The target is a DUF2218 domain-containing protein from Salinivibrio.

Target sequence: MPSMTTMIESEHAPRYLQTLCRHFGRKVEASWDEQTGRVHFPAGVCDMQVQGTQLRFTCHADDEASLTLVTETVSSHIEMFARREALPHQWQCVADA

Starting nanobody (VHH), numbered sequentially along the chain: QLQLVETGGGLVKPGGSLRLSCVVSGFPVSYVAMAWVRQAPGKELEWVSSIFSFFDEIYYEDSVKGRFTISTDNAKNTLYLQMSSLKPEDTAVYYCARLPGFFDLSGYWGQGTQVTVSS

Predicted starting complex, target first:
């Protein structure tokens, strides 16, 4: 199952987790607590985890095209909610996940 | 295959209207950030409008806000730009694009359609 992960670094990482999951949850199944989140997009799933100031995203989908839809959705909404704070990130493949 | 095909450009007088269409194949338009981007002769590329239909997210460049309307028809997998109150400065080649972000111009692009606003 294709998977990719990325991480952003911010003092606001817990707030971004809640903001992203709440926003997506208006349209799709999303569940979260103070440290974790899971969002069920039409094309696949994104898991989120906060550790201190780090917010990690791990996306899963049935194929590479669907995985790209999921990661682009996540990246565009990081851009939208954090546009006043530069949050660079790079997606990396997850081996045998 | 990913394909984006723009139509609907042409010559129109100032104050006139045009509707641009972009037929998309290879991915569902409602589940990605789609955009219109334009380039006037001798000018840099300019982002015009973006939509992520599934999440009801729509953004416009300030100079077109209130005059242009971006939309999708998900059943036809088609992106639209309804342009009204056209001005000579709207003259450009208009491109349909799938963007990795709402304002990131590094995505997939169509071939473009010419819009000319002139007396």

All structures and binding outcomes here are computed predictions, not measurements.

## Candidate 1

Phe55 to Ser, compared with the starting design, is predicted to reduce affinity sharply. In CDR2, Phe55 rests against the target's Phe24, Lys27, Phe41 and His77. The variant has no reliable placement, probably because small, polar serine cannot fill this largely aromatic site. The start remains the working design.

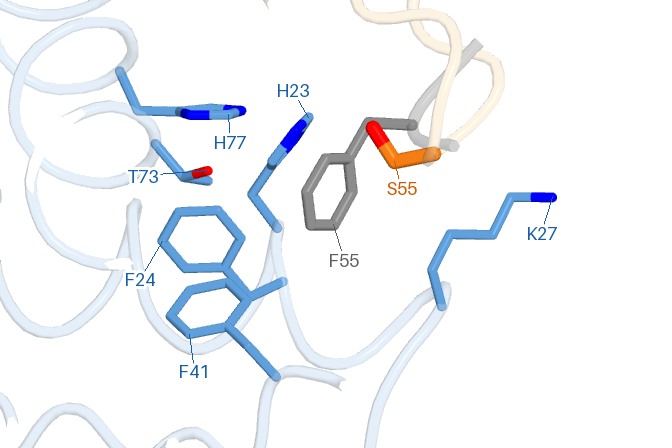
Phe55 (old side chain, gray) to Ser (new, orange), with target His23, Phe24, Lys27, Phe41, Thr73 and His77 in blue. These views use one predicted model apiece and draw its polar contacts as dashes; a bond that most other predictions lack is treated as absent in the text.

## Candidate 2

For Phe55 to Lys, the predicted verdict is a severely impaired binder. No convincing complex emerges. Lysine is longer than serine but still lacks a ring, and it would bring a positive charge near target Lys27. Phe55 stays.

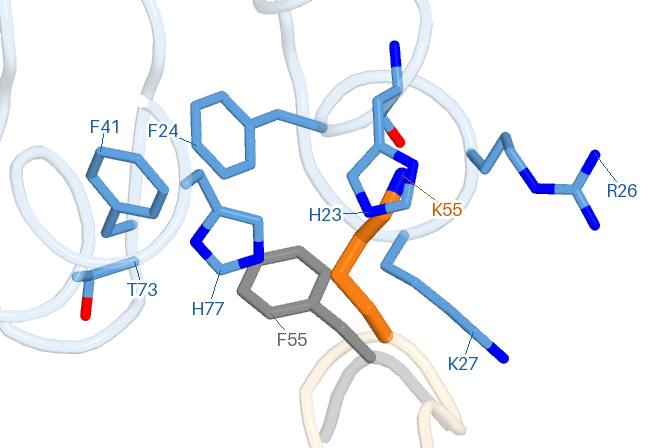
Phe55 to Lys, overlaid on the earlier pose, near target Phe24, Lys27, Phe41 and His77.

## Candidate 3

Phe52 to Ile with Pro100 to Arg reads as a loss for predicted binding. Phe52 in CDR2 meets target Thr73 and His77, while Pro100 in CDR3 meets target Glu72. The variant's position is uncertain, so there is no evidence that arginine pairs with that glutamate. Neither substitution is kept.

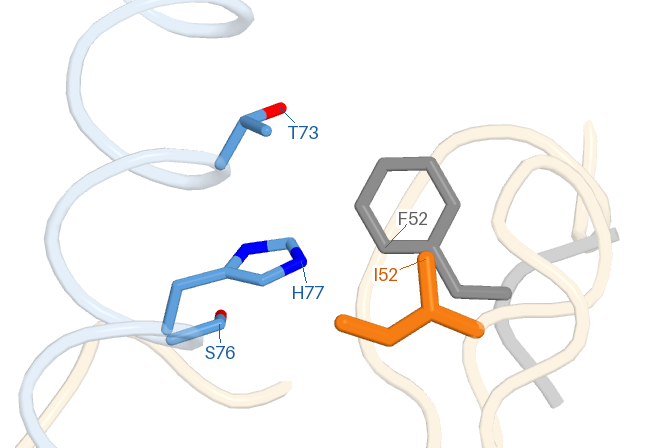
Phe52 to Ile, beside target Thr73, Ser76 and His77.

## Candidate 4

One would expect the Val29 to Leu variant to bind about as tightly as the working design. Neither side chain at this CDR1 position keeps contact with the target, which may explain why the extra carbon matters little. Val29 stays.

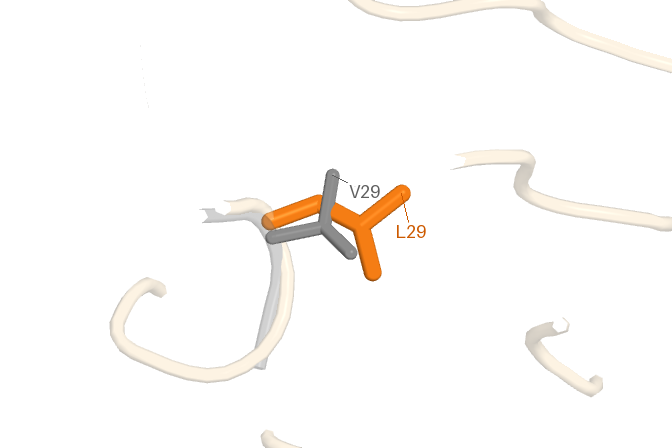
Val29 to Leu, with no target residue close enough to draw.

## Candidate 5

Phe54 to Asp with Asp104 to Tyr is predicted to reduce affinity. Phe54 in CDR2 covers target Lys27, Val28 and Pro42, and aspartate gives up this mostly nonpolar contact. In CDR3, Asp104 only grazes target Glu79, whereas tyrosine reaches target Pro88 and hydrogen-bonds to the adjacent Leu87 backbone.

Other contacts shift too: binder Trp47 gains target Met80, and binder Tyr31 loses target Pro42. The gains apparently fail to cover the losses, and the pair is dropped.

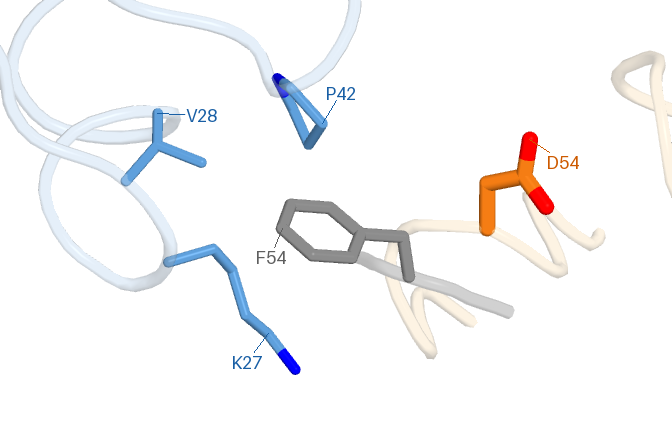
Phe54 to Asp, with target Lys27, Val28 and Pro42.

## Candidate 6

For Phe52 to Thr with Glu57 to His, the computed verdict is a greatly impaired binder. Glu57 in CDR2 hydrogen-bonds to target His23 and His77, and binder Phe52 also leans on that second histidine. The variant cannot be placed reliably, perhaps because both the carboxylate and the ring are gone. Neither substitution carries forward.

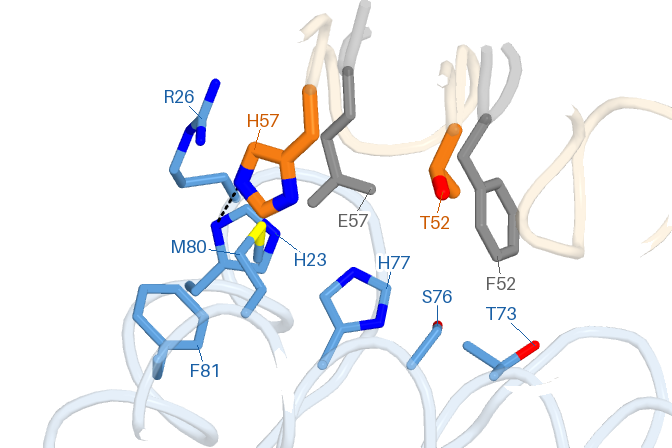
Glu57 to His and Phe52 to Thr, near target His23, Thr73, His77 and Met80.

## Candidate 7

Phe55 to Thr with Pro100 to Tyr looks like a large loss for predicted binding. With no dependable complex, tyrosine's fit beside target Glu72 is unknown. Removing Phe55 from its aromatic surroundings could suffice, judging by the single substitutions there. The working design is unchanged.

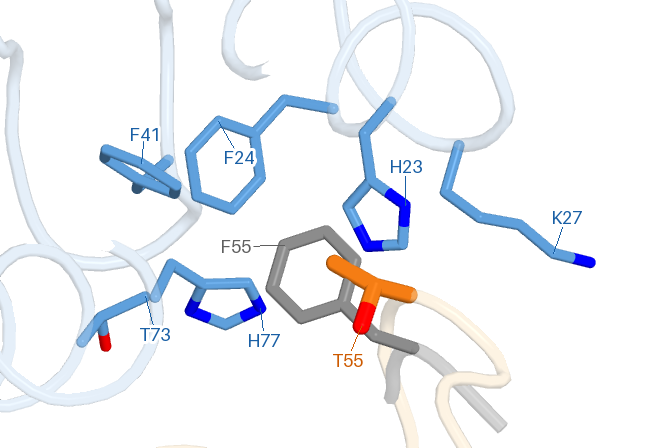
Phe55 to Thr, among target Phe24, Lys27, Phe41 and His77.

## Candidate 8

One would expect Arg98 to Ala with Gly101 to Thr, both in CDR3, to weaken binding. Alanine removes the salt bridge to target Glu72. Threonine makes fuller contact with target Glu79 than glycine does, but binder Phe102 loses target His77. The missing charge pair is a plausible cause, though it is not isolated. Both substitutions are dropped.

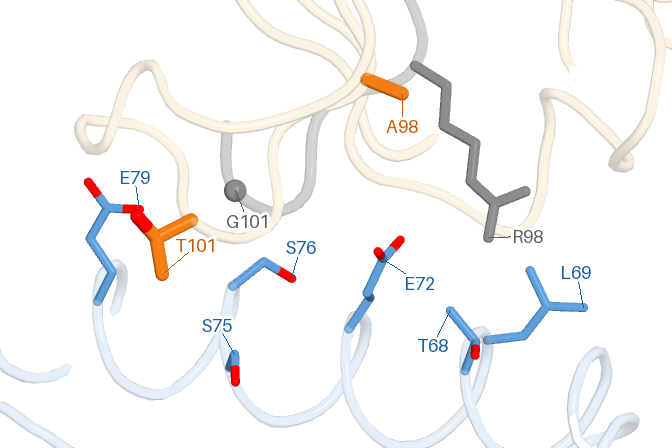
Gly101 to Thr and Arg98 to Ala, near target Glu72, Ser76 and Glu79.

## Candidate 9

Arg98 to Thr with Phe102 to Asn is predicted to reduce affinity greatly. Phe102 in CDR3 lies across target Ser76, His77 and Met80, with a backbone hydrogen bond to target Glu79. Losing that ring along with the Arg98 salt bridge probably strips the loop of its main supports, and no trustworthy pose remains. Neither substitution is kept.

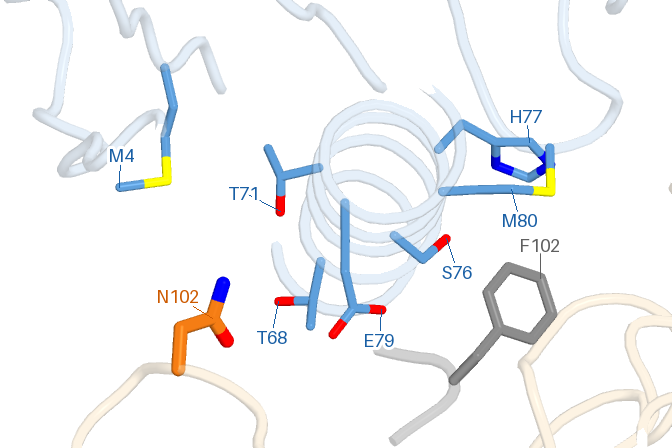
Phe102 to Asn, overlaid on the earlier pose, near target Ser76, His77, Glu79 and Met80.

## Candidate 10

For Tyr59 to Leu, the predicted verdict is a roughly equivalent binder. This CDR2 tyrosine rests on target Met80, which leucine only brushes. Binder Tyr31 and Phe102 also lose target Pro42 and His77, respectively, suggesting some slack in these contacts. Tyr59 stays.

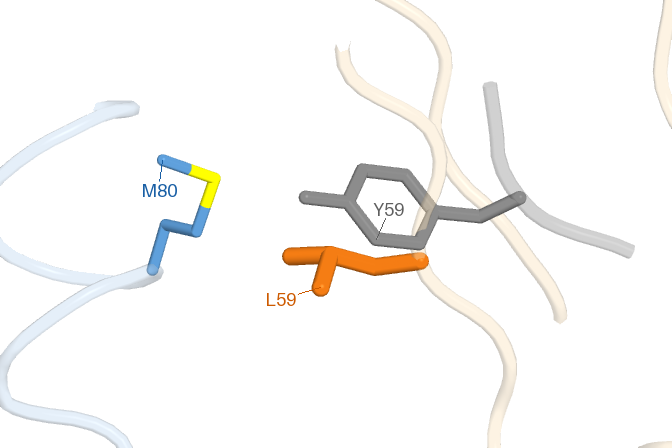
Tyr59 to Leu, beside target Met80.

## Candidate 11

Phe54 to Asp with Phe55 to Glu amounts to a heavy loss for predicted binding. Two acids replace the rings covering target Phe24, Lys27, Val28, Phe41 and Pro42, and the binding mode becomes uncertain. That one lysine probably cannot offset the cost of burying charges on a mostly nonpolar patch. The pair is dropped.

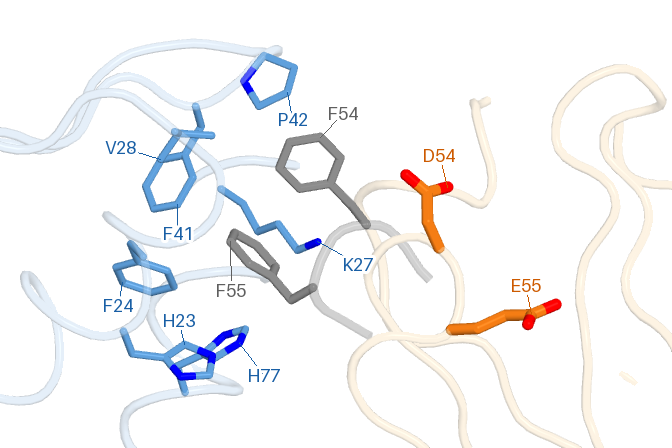
Phe55 to Glu and Phe54 to Asp, overlaid on the earlier pose, near target Phe24, Lys27, Val28, Phe41 and Pro42.

## Candidate 12

One would expect Phe54 to Leu with Pro100 to Leu to tighten binding. Leu54 keeps target Pro42 but releases target Lys27 and Val28, and binder Phe55 picks up that valine. Leu100 meets target Glu72, as proline does. A smaller hydrophobic neighbor may let Phe55 settle better, though either substitution could be responsible. Both enter the working design.

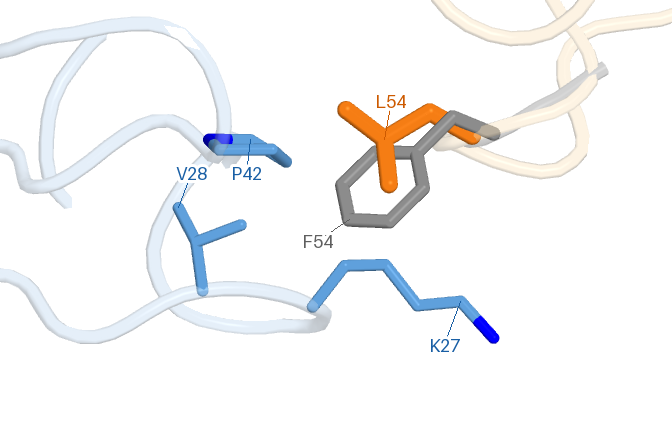
Phe54 to Leu, with target Lys27, Val28 and Pro42.

## Candidate 13

Glu57 to Arg with Asp104 to Ser, compared with the new working design, is predicted to reduce affinity sharply. The variant has no reliable placement. Asp104 hardly reaches target Glu79, so the likelier cause is arginine, which cannot accept hydrogen bonds from target His23 and His77 as glutamate can. Neither substitution is kept.

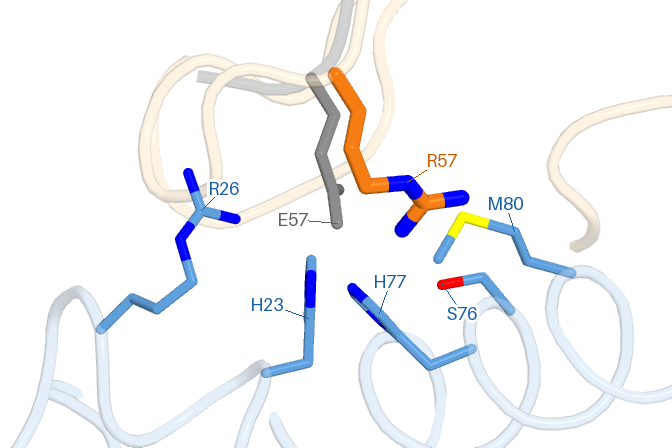
Glu57 to Arg, near target His23, Arg26, His77 and Met80.

## Candidate 14

For Phe27 to Asn, the computed verdict is an improved binder. Both side chains at this CDR1 position only skim target Leu69. Elsewhere, binder Asp104 now sits close to target Glu79, a normally unfavorable meeting of like charges. The contacts do not explain the gain. Asn27 joins the working design.

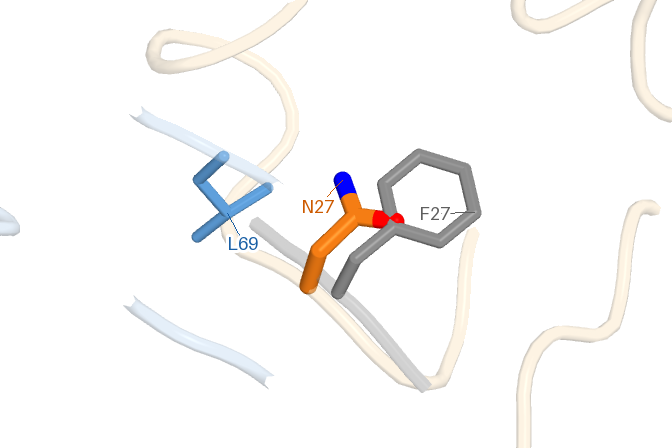
Phe27 to Asn, beside target Leu69.

## Candidate 15

Phe103 to Asp reads as a large loss for predicted binding. In the working design, this CDR3 ring lies against target Arg83. Aspartate might seem a natural partner for arginine, yet it makes no lasting target contact, and binder Glu57 loses its packing against target His23. The site appears to favor a broad ring over a short acid, and Phe103 stays.

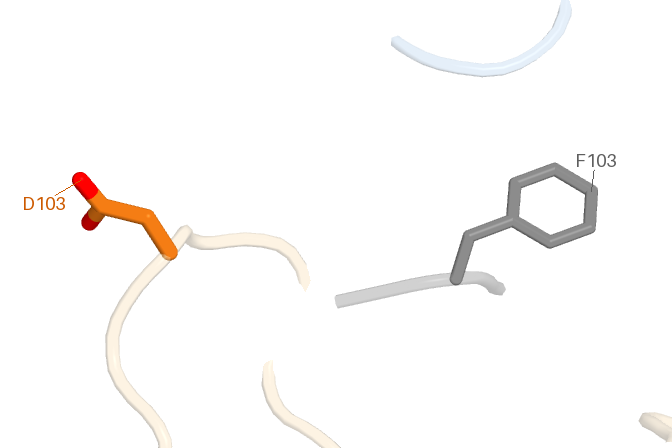
Phe103 to Asp, with the old binder overlaid on the new pose and no target residue near enough to draw.

## Candidate 16

One would expect Gly101 to Glu with Phe102 to Thr to weaken binding. Glu101 gains packing against target Ser75 and Ser76 but brings its charge near target Glu79, while binder Asp104 no longer crowds that acid. Thr102 gives up the ring's contacts with target Ser76, His77 and Met80. Repulsion and lost packing may both contribute, and the pair is dropped.

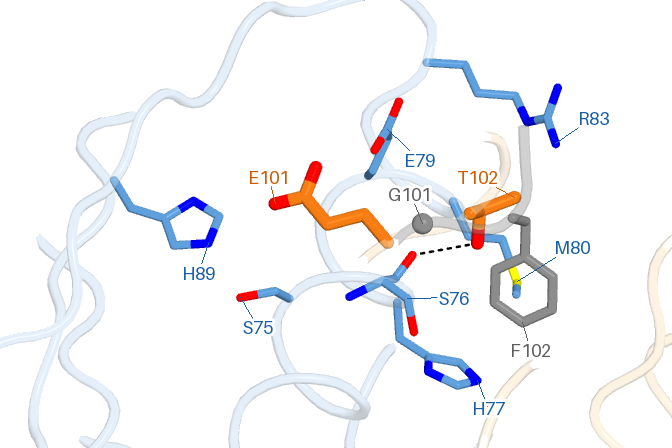
Gly101 to Glu and Phe102 to Thr, near target Ser75, Ser76, His77, Glu79 and Met80.

## Candidate 17

Phe55 to Tyr with Arg98 to Ile is predicted to reduce affinity greatly. Phe55 now nestles among target Phe24, Lys27, Val28 and Phe41, where an added hydroxyl may fit poorly, and isoleucine cannot form the salt bridge to target Glu72. No convincing complex emerges, and the two effects cannot be separated. Neither substitution is kept.

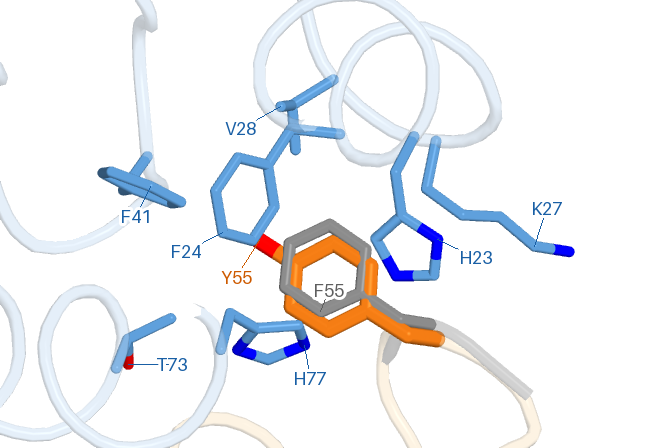
Phe55 to Tyr, among target Phe24, Lys27, Val28 and Phe41.

## Candidate 18

For Ala33 to Leu with Asp104 to Thr, the predicted verdict is a much improved binder. Neutral threonine only grazes target Glu79, plausibly relieving the repulsion from aspartate. Position 33 in CDR1 has no consistent target contact before or after, so any benefit from leucine is probably indirect. Binder Tyr59 loses target Met80. Neither substitution is tested alone, and both are kept.

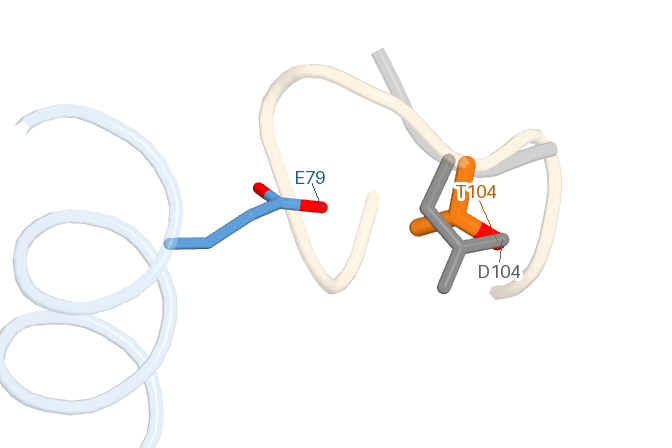
Asp104 to Thr, beside target Glu79.

## The resulting design

Candidate 18 is the best overall and is predicted to bind far better than the start, in a confidently modeled interface. It carries Phe27 to Asn, Ala33 to Leu, Phe54 to Leu, Pro100 to Leu and Asp104 to Thr.

Final sequence: QLQLVETGGGLVKPGGSLRLSCVVSGNPVSYVLMAWVRQAPGKELEWVSSIFSLFDEIYYEDSVKGRFTISTDNAKNTLYLQMSSLKPEDTAVYYCARLLGFFTLSGYWGQGTQVTVSS

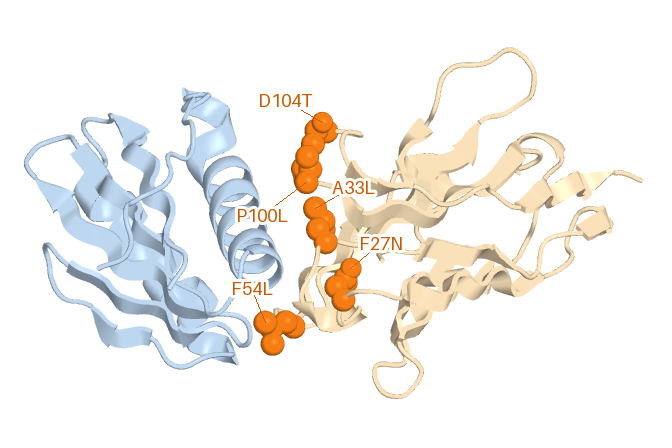
The whole final complex, with the target pale blue, the binder pale orange and side chains that differ from the start as orange spheres.

## What this target wants

In CDR2, the predictions favor phenylalanine at 55 against target Phe24, Lys27, Val28 and Phe41, with leucine at 54 covering target Val28 and Pro42 in the final complex. Around them, binder Phe52 meets target Thr73 and His77, binder Asp56 pairs with target Lys27, and binder Glu57 hydrogen-bonds to target His23 and His77.

In CDR3, they favor arginine at 98 and leucine at 100 facing target Glu72, phenylalanine at 102 over target Ser76, His77 and Met80, and phenylalanine at 103 against target Glu79 and Arg83. Among these interface positions, only 55 and 103 are tested by single substitutions. At the binder's margins, asparagine is preferred to phenylalanine at 27, and leucine is tolerated at 29 and 59.

The predictions argue against replacing the binder's contacting rings with small polar or charged side chains, and against removing its Glu57 or Arg98. They also favor keeping acids out of binder positions 101, 103 and 104, near target Glu79.